User: The target is a DUF1904 domain-containing protein from Paenibacillus.

Target sequence: MPHLLFRGVPAPSLRSIAPELVQELAVLCDCGVDNFTIECLATTSIYGGLADDCSFPFIEIGWFERGQEVRDRFAAIVHRYMERLELAEAEIAFRTYSENAYYIEGKPFSS

Starting nanobody: QVKLQESGGGLVQPGESLTLSCAVSVRSIDDFLLGWYRQAPGKQREMVASINEEGLTAYLDSVKGRFTVSRDNTKNTVKLQMNSLKPEDTAIYYCNAIDREDGDRVVYWGQGTQVTVSS

Backbone model:
Amino acid sequence: MPHLLFRGVPAPSLRSIAPELVQELAVLCDCGVDNFTIECLATTSIYGGLADDCSFPFIEIGWFERGQEVRDRFAAIVHRYMERLELAEAEIAFRTYSENAYYIEGKPFSS
Amino acid sequence: QVKLQESGGGLVQPGESLTLSCAVSVRSIDDFLLGWYRQAPGKQREMVASINEEGLTAYLDSVKGRFTVSRDNTKNTVKLQMNSLKPEDTAIYYCNAIDREDGDRVVYWGQGTQVTVSS
């Protein structure tokens, strides 16, 4: 992990940036490229969306904490790619998980 | 039109090495993001190694320390040195290229080269 969940961003657009985005984030986080997932959530906008019933672009990032400096740089990288997709209004939030509460093959990650 | 051609695949024994090479048919790869992907039968294509225009690299965790990606901007090539090969490395290996100065950011793929590691 990190796991990136995109709302309000078309899947073809995400596919077009994924090779570059994953490479930059893996360099930043100093981890393997296989630690990342990028997923596009299908949403229906009920309130607070954009024109033509488009959902507001919102990215949630589940990760382990690496400090504010790395978090700011991670967000800046993601934002730059959103700007390239003409989605500069996109908002980004981090969900930090504790390593001892994150399980792989039934075991805590930190053990 | 950018064309990519892989070479260097083959059949080897576990523990042996191979060098894959990819020729990129452009005037210059200076501003390109280059990478190697692989696809085993019944699996999705996965990124193995990537090298950006500044020479910064990223790898799949399972190949880190065994594989090395490099670029030669004078020959417009990207290479993958594969050491300590294992049967699980058996796959078709593809190079890819993205011109980071091109606003369209088309992803170009080669045709692939087979790597088979048998016991």

Model: All structures and outcomes here are computational predictions, untested by experiment.

User: What does glycine in place of Ser50, in the nanobody's CDR2, do?

Model: Predicted binding is much weaker. Ser50 rests against the target's Gln23, and with glycine the nanobody has no reliable placement. Losing that side chain and loosening the backbone may both contribute. The starting design remains the parent, on which swaps are made.

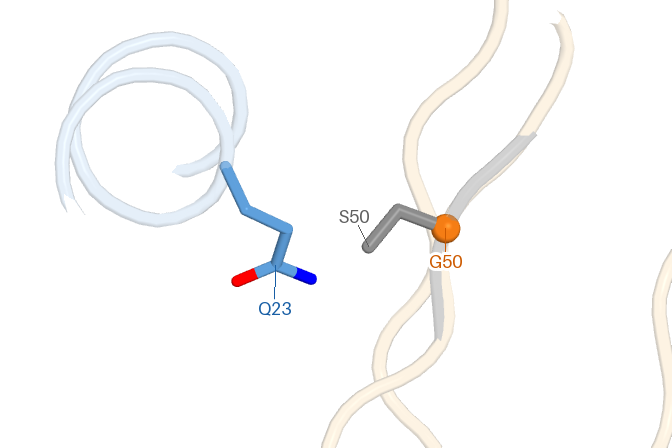
Glycine in place of Ser50 near target Gln23, with the old side chain in gray, the new residue in orange and the target's residues in blue. Each close-up shows one of several predicted models, with close polar atoms joined by dashes; some don't hold up in repeat predictions, and the text doesn't count them.

User: How about aspartate in place of Gly55 in CDR2, with glutamate in place of Asp104 and threonine in place of Arg105 in CDR3?

Model: This mutant scores above the parent and replaces it. Arg105 forms a salt bridge with target Glu20, but also lies against the positively charged target Arg84. Thr105 hydrogen-bonds to the target's Arg80 and touches its Tyr81 and Arg84. Positions 55 and 104 make no consistent contact before or after.

The nanobody also shifts. Its Leu33 moves from target Glu20 to Glu24, its Tyr37 meets target Pro19 and hydrogen-bonds to that backbone, and its Leu56 loses its hold on target Gln23 and Val27. Relief of charge repulsion may help, but no single swap can take the credit.

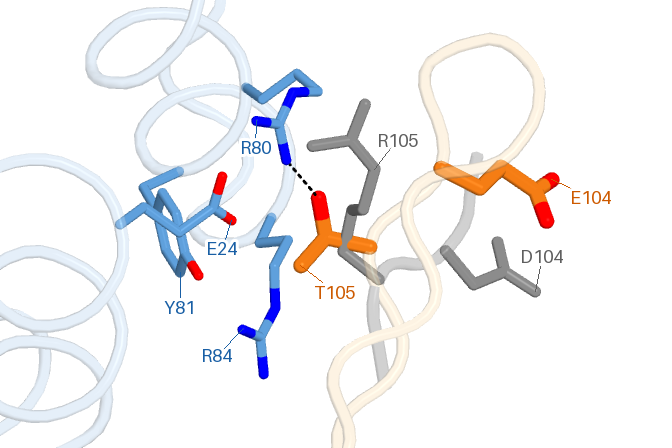
Threonine in place of Arg105 and glutamate in place of Asp104, with target Glu24, Arg80, Tyr81 and Arg84.

User: And valine in place of Ala58, in CDR2?

Model: It brings a large predicted loss. Ala58 sits against target Ala26 and Val27, and valine also reaches the target's Gln23 and Val33. The nanobody shifts, regaining some earlier contacts but losing those of its Tyr37 with target Pro19 and its Leu33 with target Glu24. The extra bulk seems to push it out of a better fit.

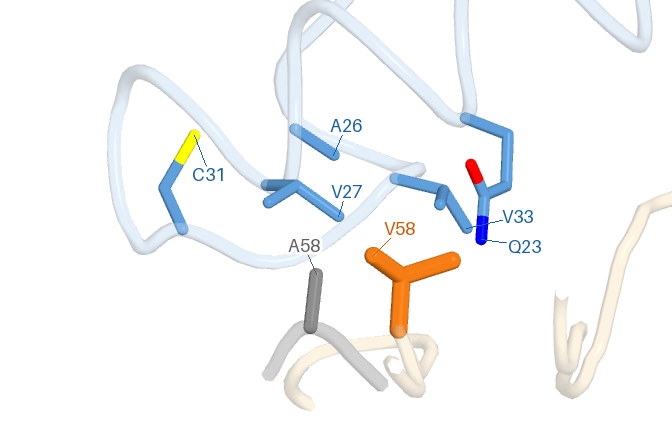
Valine in place of Ala58, with target Gln23, Ala26, Val27 and Val33.

User: What if valine in place of Ala58 comes with leucine in place of Ile51 and glycine in place of Asn52, all in CDR2?

Model: The mutant scores far below the parent. In the parent, Ile51 grazes target Val27, while Asn52 and Ala58 lie against it. No dependable complex emerges after the swaps. Valine is already costly alone, so the effects of the other two are unclear.

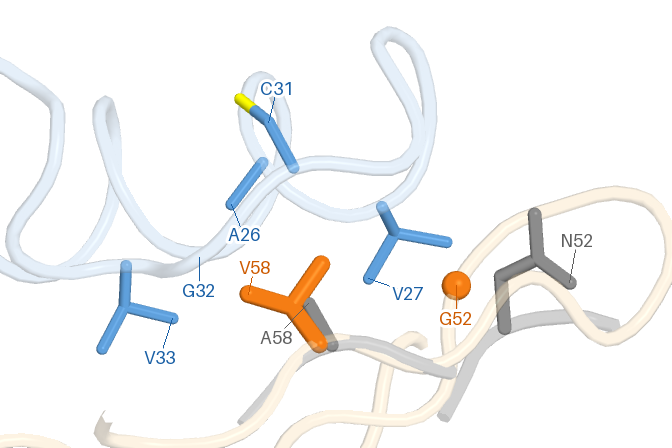
Valine in place of Ala58 and glycine in place of Asn52, with target Ala26, Val27 and Val33.

User: What about tyrosine in place of Leu56 and valine in place of Tyr59 in CDR2, plus tyrosine in place of Val107 in CDR3?

Model: Together they are predicted to impair binding severely. The parent's Leu56 brushes target Val27, its Tyr59 makes a backbone-to-backbone hydrogen bond with target Val33, and its Val107 touches target Glu20. The mutant's position is uncertain. A ring at 107 might crowd that spot, though the swap is not isolated.

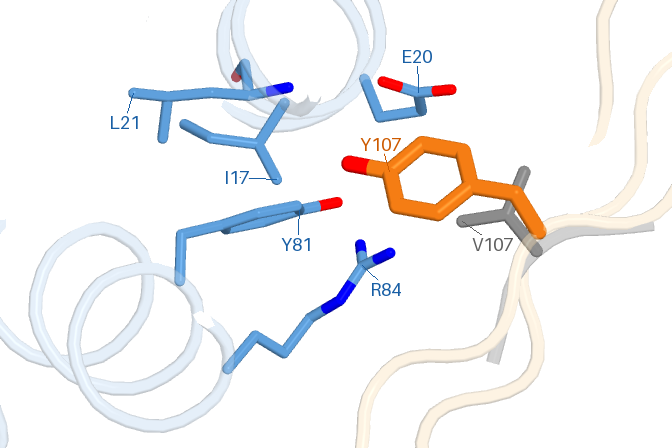
Tyrosine in place of Val107, with target Glu20, Tyr81 and Arg84.

User: How does tryptophan in place of Glu54, in CDR2, fare?

Model: It underperforms badly in silico. Glu54 forms a salt bridge with target Arg73, and the mutant finds no convincing pose. Tryptophan removes the negative charge and adds a large ring, either of which could explain the loss.

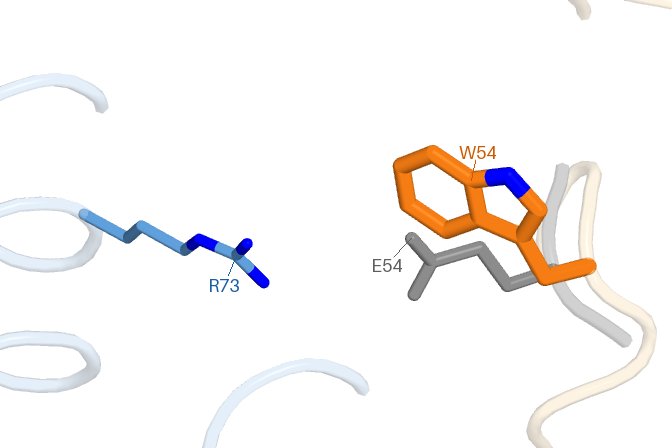
Tryptophan in place of Glu54, with target Arg73.

User: What happens with tyrosine in place of Leu33, in CDR1?

Model: Predicted binding is far weaker. Leu33 lies against Gln23 and Glu24 on a target helix, and with tyrosine the nanobody cannot be placed reliably. There may be too little room for a long, rigid aromatic side chain.

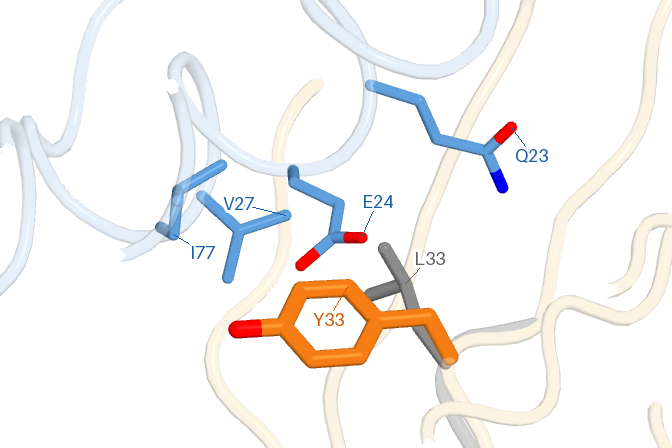
Tyrosine in place of Leu33, with target Gln23, Glu24 and Val27.

User: And isoleucine in place of Ala58, in CDR2?

Model: That is another large predicted loss. Alanine's fit against target Ala26 and Val27 gives way to an uncertain arrangement. Together with the valine result, this suggests a space too tight for branched side chains.

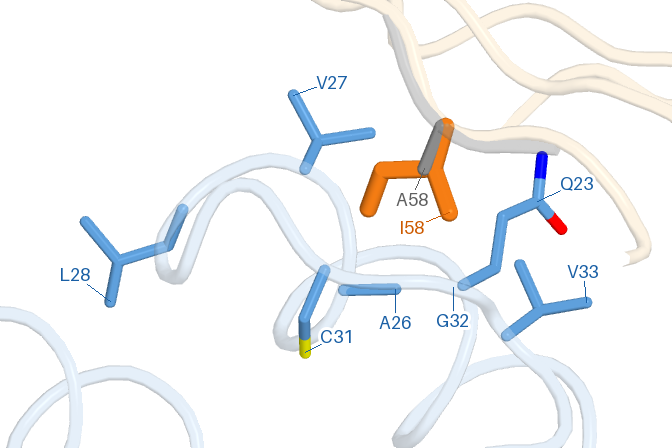
Isoleucine in place of Ala58, with target Gln23, Ala26, Val27 and Val33.

User: What does alanine in place of Thr105, in CDR3, do?

Model: It is predicted to impair binding greatly. Alanine still touches target Tyr81, and it makes a backbone hydrogen bond to target Arg84. However, threonine's hydrogen bond to target Arg80 is gone, and the nanobody's Arg100 no longer rests on that residue. Alanine is probably too small to cover this patch.

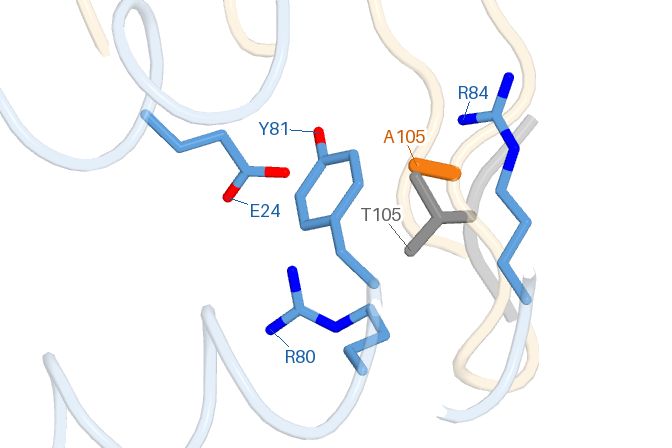
Alanine in place of Thr105, with target Arg80, Tyr81 and Arg84.

User: What about glutamine in place of Leu34 in CDR1, arginine in place of Leu56 in CDR2 and alanine in place of Ile98 in CDR3?

Model: The combination scores far below the parent. Leu34 and Leu56 only skim target Gln23 and Val27, respectively, while Ile98 leans on target Glu20 with a side chain that alanine mostly removes. The mutant has no clear binding mode. Position 34 usually points into a nanobody's core, so a polar residue could unsettle the fold, but any of the swaps may be responsible.

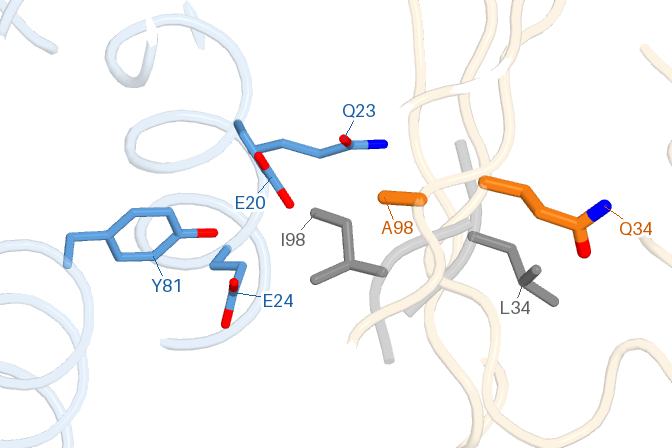
Alanine in place of Ile98 and glutamine in place of Leu34, with target Glu20, Gln23 and Glu24.

User: Suppose alanine in place of Thr105 comes with phenylalanine in place of Leu34 and isoleucine in place of Leu56?

Model: Predicted binding is again much weaker. The parent's two leucines make only glancing contact with target Gln23 and Val27, whereas its Thr105 engages target Arg80, Tyr81 and Arg84. The mutant lacks a trustworthy pose. Alanine alone is harmful, and its companions do not rescue it.

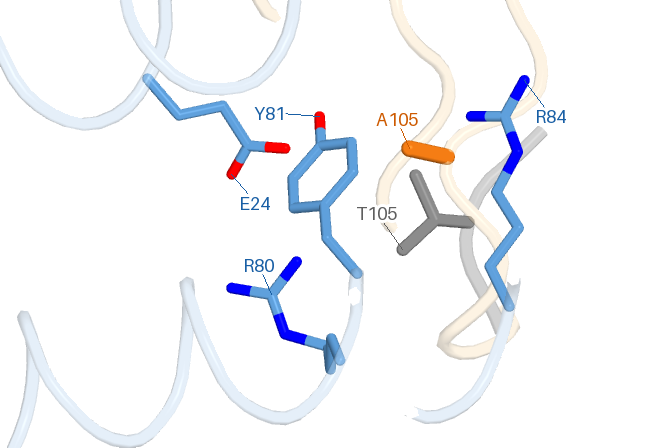
Alanine in place of Thr105, with target Glu24, Arg80, Tyr81 and Arg84.

User: How about threonine in place of Leu34, tyrosine in place of Leu56 and valine in place of Ile98?

Model: This mutant underperforms by a wide margin in silico. Valine shortens the side chain that meets target Glu20, and the other swaps alter light contacts with target Gln23 and Val27. With no settled complex to inspect, the contacts do not reveal the cause.

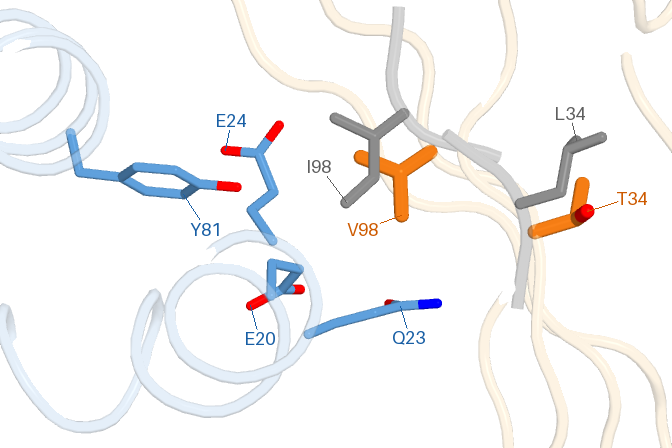
Valine in place of Ile98 and threonine in place of Leu34, with target Glu20, Gln23 and Glu24.

User: And aspartate in place of Glu53 in CDR2, with alanine in place of Thr105 and isoleucine in place of Val107 in CDR3?

Model: The predicted loss is large. Glu53 has no regular partner on the target, Val107 touches target Glu20, and the mutant's placement is unreliable. Those two swaps are conservative, and removing threonine from beside target Arg80 could be enough to explain the result.

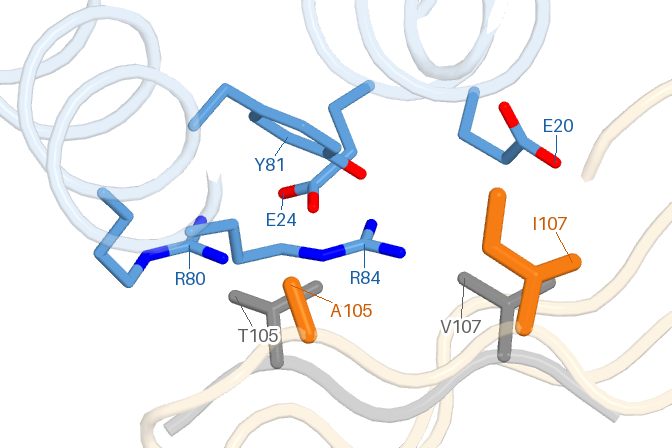
Alanine in place of Thr105 and isoleucine in place of Val107, with target Glu20, Arg80, Tyr81 and Arg84.

User: What does isoleucine in place of Thr105 do?

Model: It is predicted to improve binding, and this mutant becomes the parent. Isoleucine gives up the hydrogen bond to target Arg80 but lies against the target's Arg80, Tyr81 and Arg84 together. The nanobody's Arg100 loses its contact with target Arg80, as it does with alanine, so neither lost contact seems essential. What probably matters is branched bulk against the tyrosine ring and the hydrocarbon stems of the arginines.

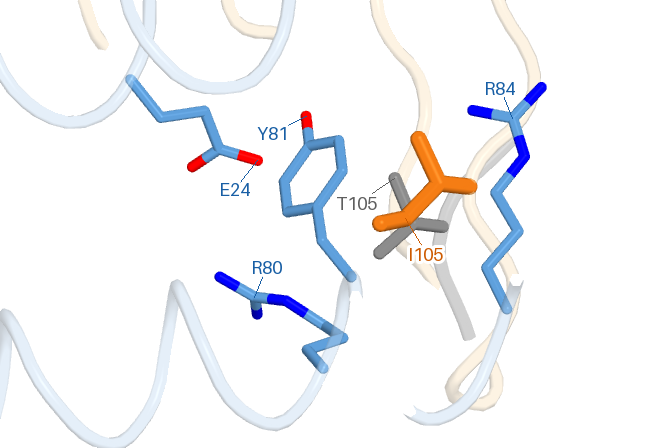
Isoleucine in place of Thr105, with target Arg80, Tyr81 and Arg84.

User: What about tyrosine in place of Leu33 in CDR1, alanine in place of Tyr59 in CDR2 and glutamine in place of Asn96 in CDR3?

Model: It scores far below the new parent. Leu33 touches target Gln23 and Glu24, Tyr59 pairs with the backbone of target Val33, and Asn96 hydrogen-bonds to target Gln23. No credible pose survives the swaps. Tyrosine at 33 is damaging alone, so this says little about the other two.

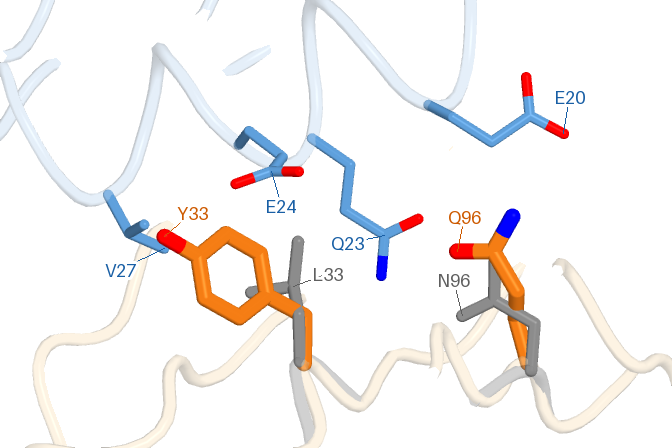
Tyrosine in place of Leu33 and glutamine in place of Asn96, with target Glu20, Gln23, Glu24 and Val27.

User: And arginine in place of Ile105, restoring the starting residue?

Model: Predicted binding is far weaker. Isoleucine's contacts with target Arg80, Tyr81 and Arg84 give way to an ill-defined complex. A positive charge near two target arginines is a plausible cause.

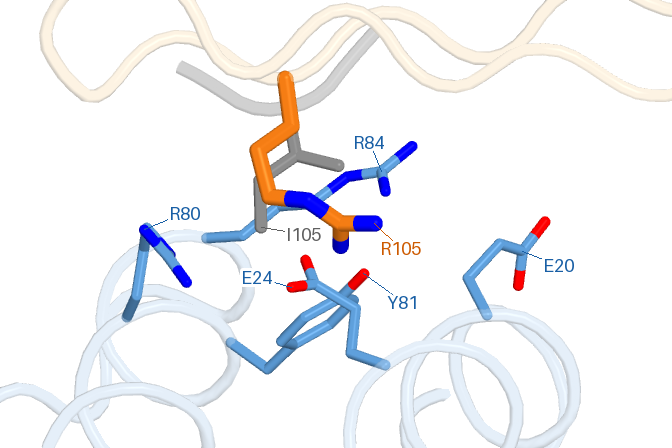
Arginine in place of Ile105, with target Glu20, Arg80, Tyr81 and Arg84.

User: How does proline in place of Leu33, in CDR1, fare?

Model: It outperforms the parent in silico and is carried forward. Proline keeps leucine's contact with target Glu24 but leaves target Gln23. The nanobody's Ile98 now reaches both residues, and its Ser50 hydrogen-bonds to the backbone of Gln23 instead of the side chain. A compact residue may let its neighbors settle against the helix, which also fits the loss with tyrosine.

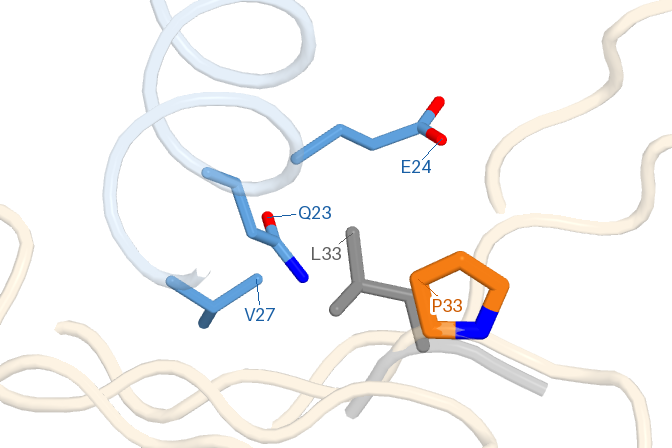
Proline in place of Leu33, with target Gln23, Glu24 and Val27.

User: What about arginine in place of Gly35 in CDR1, aspartate in place of Ser50 in CDR2 and serine in place of Asn96 in CDR3?

Model: These swaps are predicted to impair binding sharply, so the parent stays. All three positions meet target Gln23: Gly35 lightly, and Ser50 and Asn96 through hydrogen bonds. The mutant has no well-defined pose. New bulk and charge may disrupt this cluster, though the effects cannot be separated.

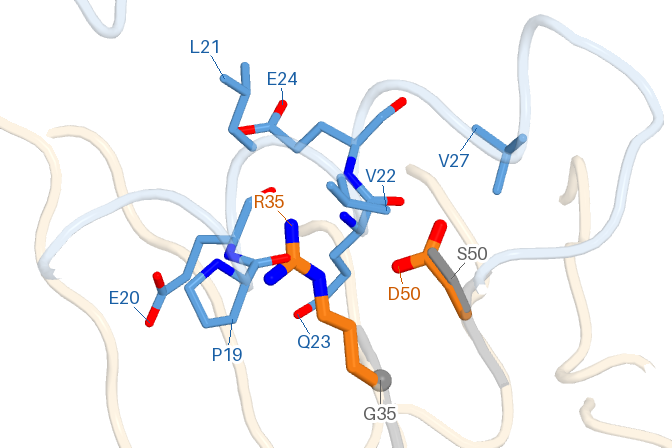
Arginine in place of Gly35 and aspartate in place of Ser50, with target Pro19, Glu20, Gln23 and Val27.

User: Which design is best overall, and what does this target want from a binder?

Model: The best carries proline in place of Leu33, aspartate in place of Gly55, glutamate in place of Asp104 and isoleucine in place of Arg105. Its predicted binding is much stronger than the starting design's, and its interface is modelled with confidence.

Its sequence: QVKLQESGGGLVQPGESLTLSCAVSVRSIDDFPLGWYRQAPGKQREMVASINEEDLTAYLDSVKGRFTVSRDNTKNTVKLQMNSLKPEDTAIYYCNAIDREDGEIVVYWGQGTQVTVSS

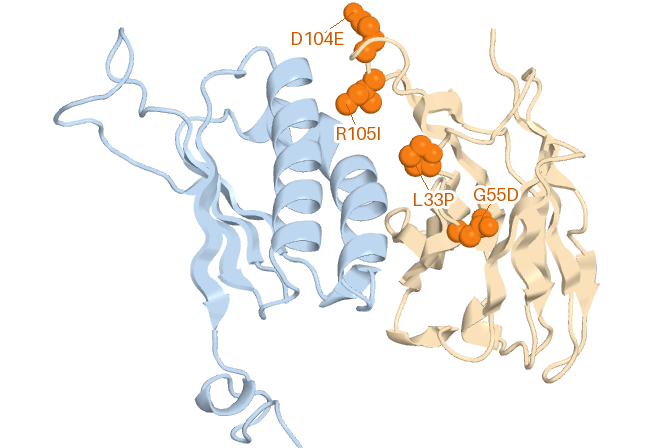
The whole final complex, with the target pale blue, the nanobody pale orange and side chains that differ from the start as orange spheres.

The predictions favor a close fit along the target helix bearing Gln23, which takes hydrogen bonds from the nanobody's Tyr37, Ser50, Asn96 and Leu34 backbone. They favor compact residues beside that helix, proline at 33 and alanine at 58, with the nanobody's Met47, Ile98 and Val107 supplying nonpolar contacts. At 105 they favor a branched hydrophobic side chain against target Arg80, Tyr81 and Arg84. The modelled interface also keeps salt bridges from nanobody Glu54 to target Arg73 and nanobody Arg100 to target Glu24, plus the backbone pairing of nanobody Tyr59 with target Val33.

On the nanobody, the predictions argue against tyrosine at 33, glycine at 50, tryptophan at 54, branched bulk at 58, and either alanine or arginine at 105.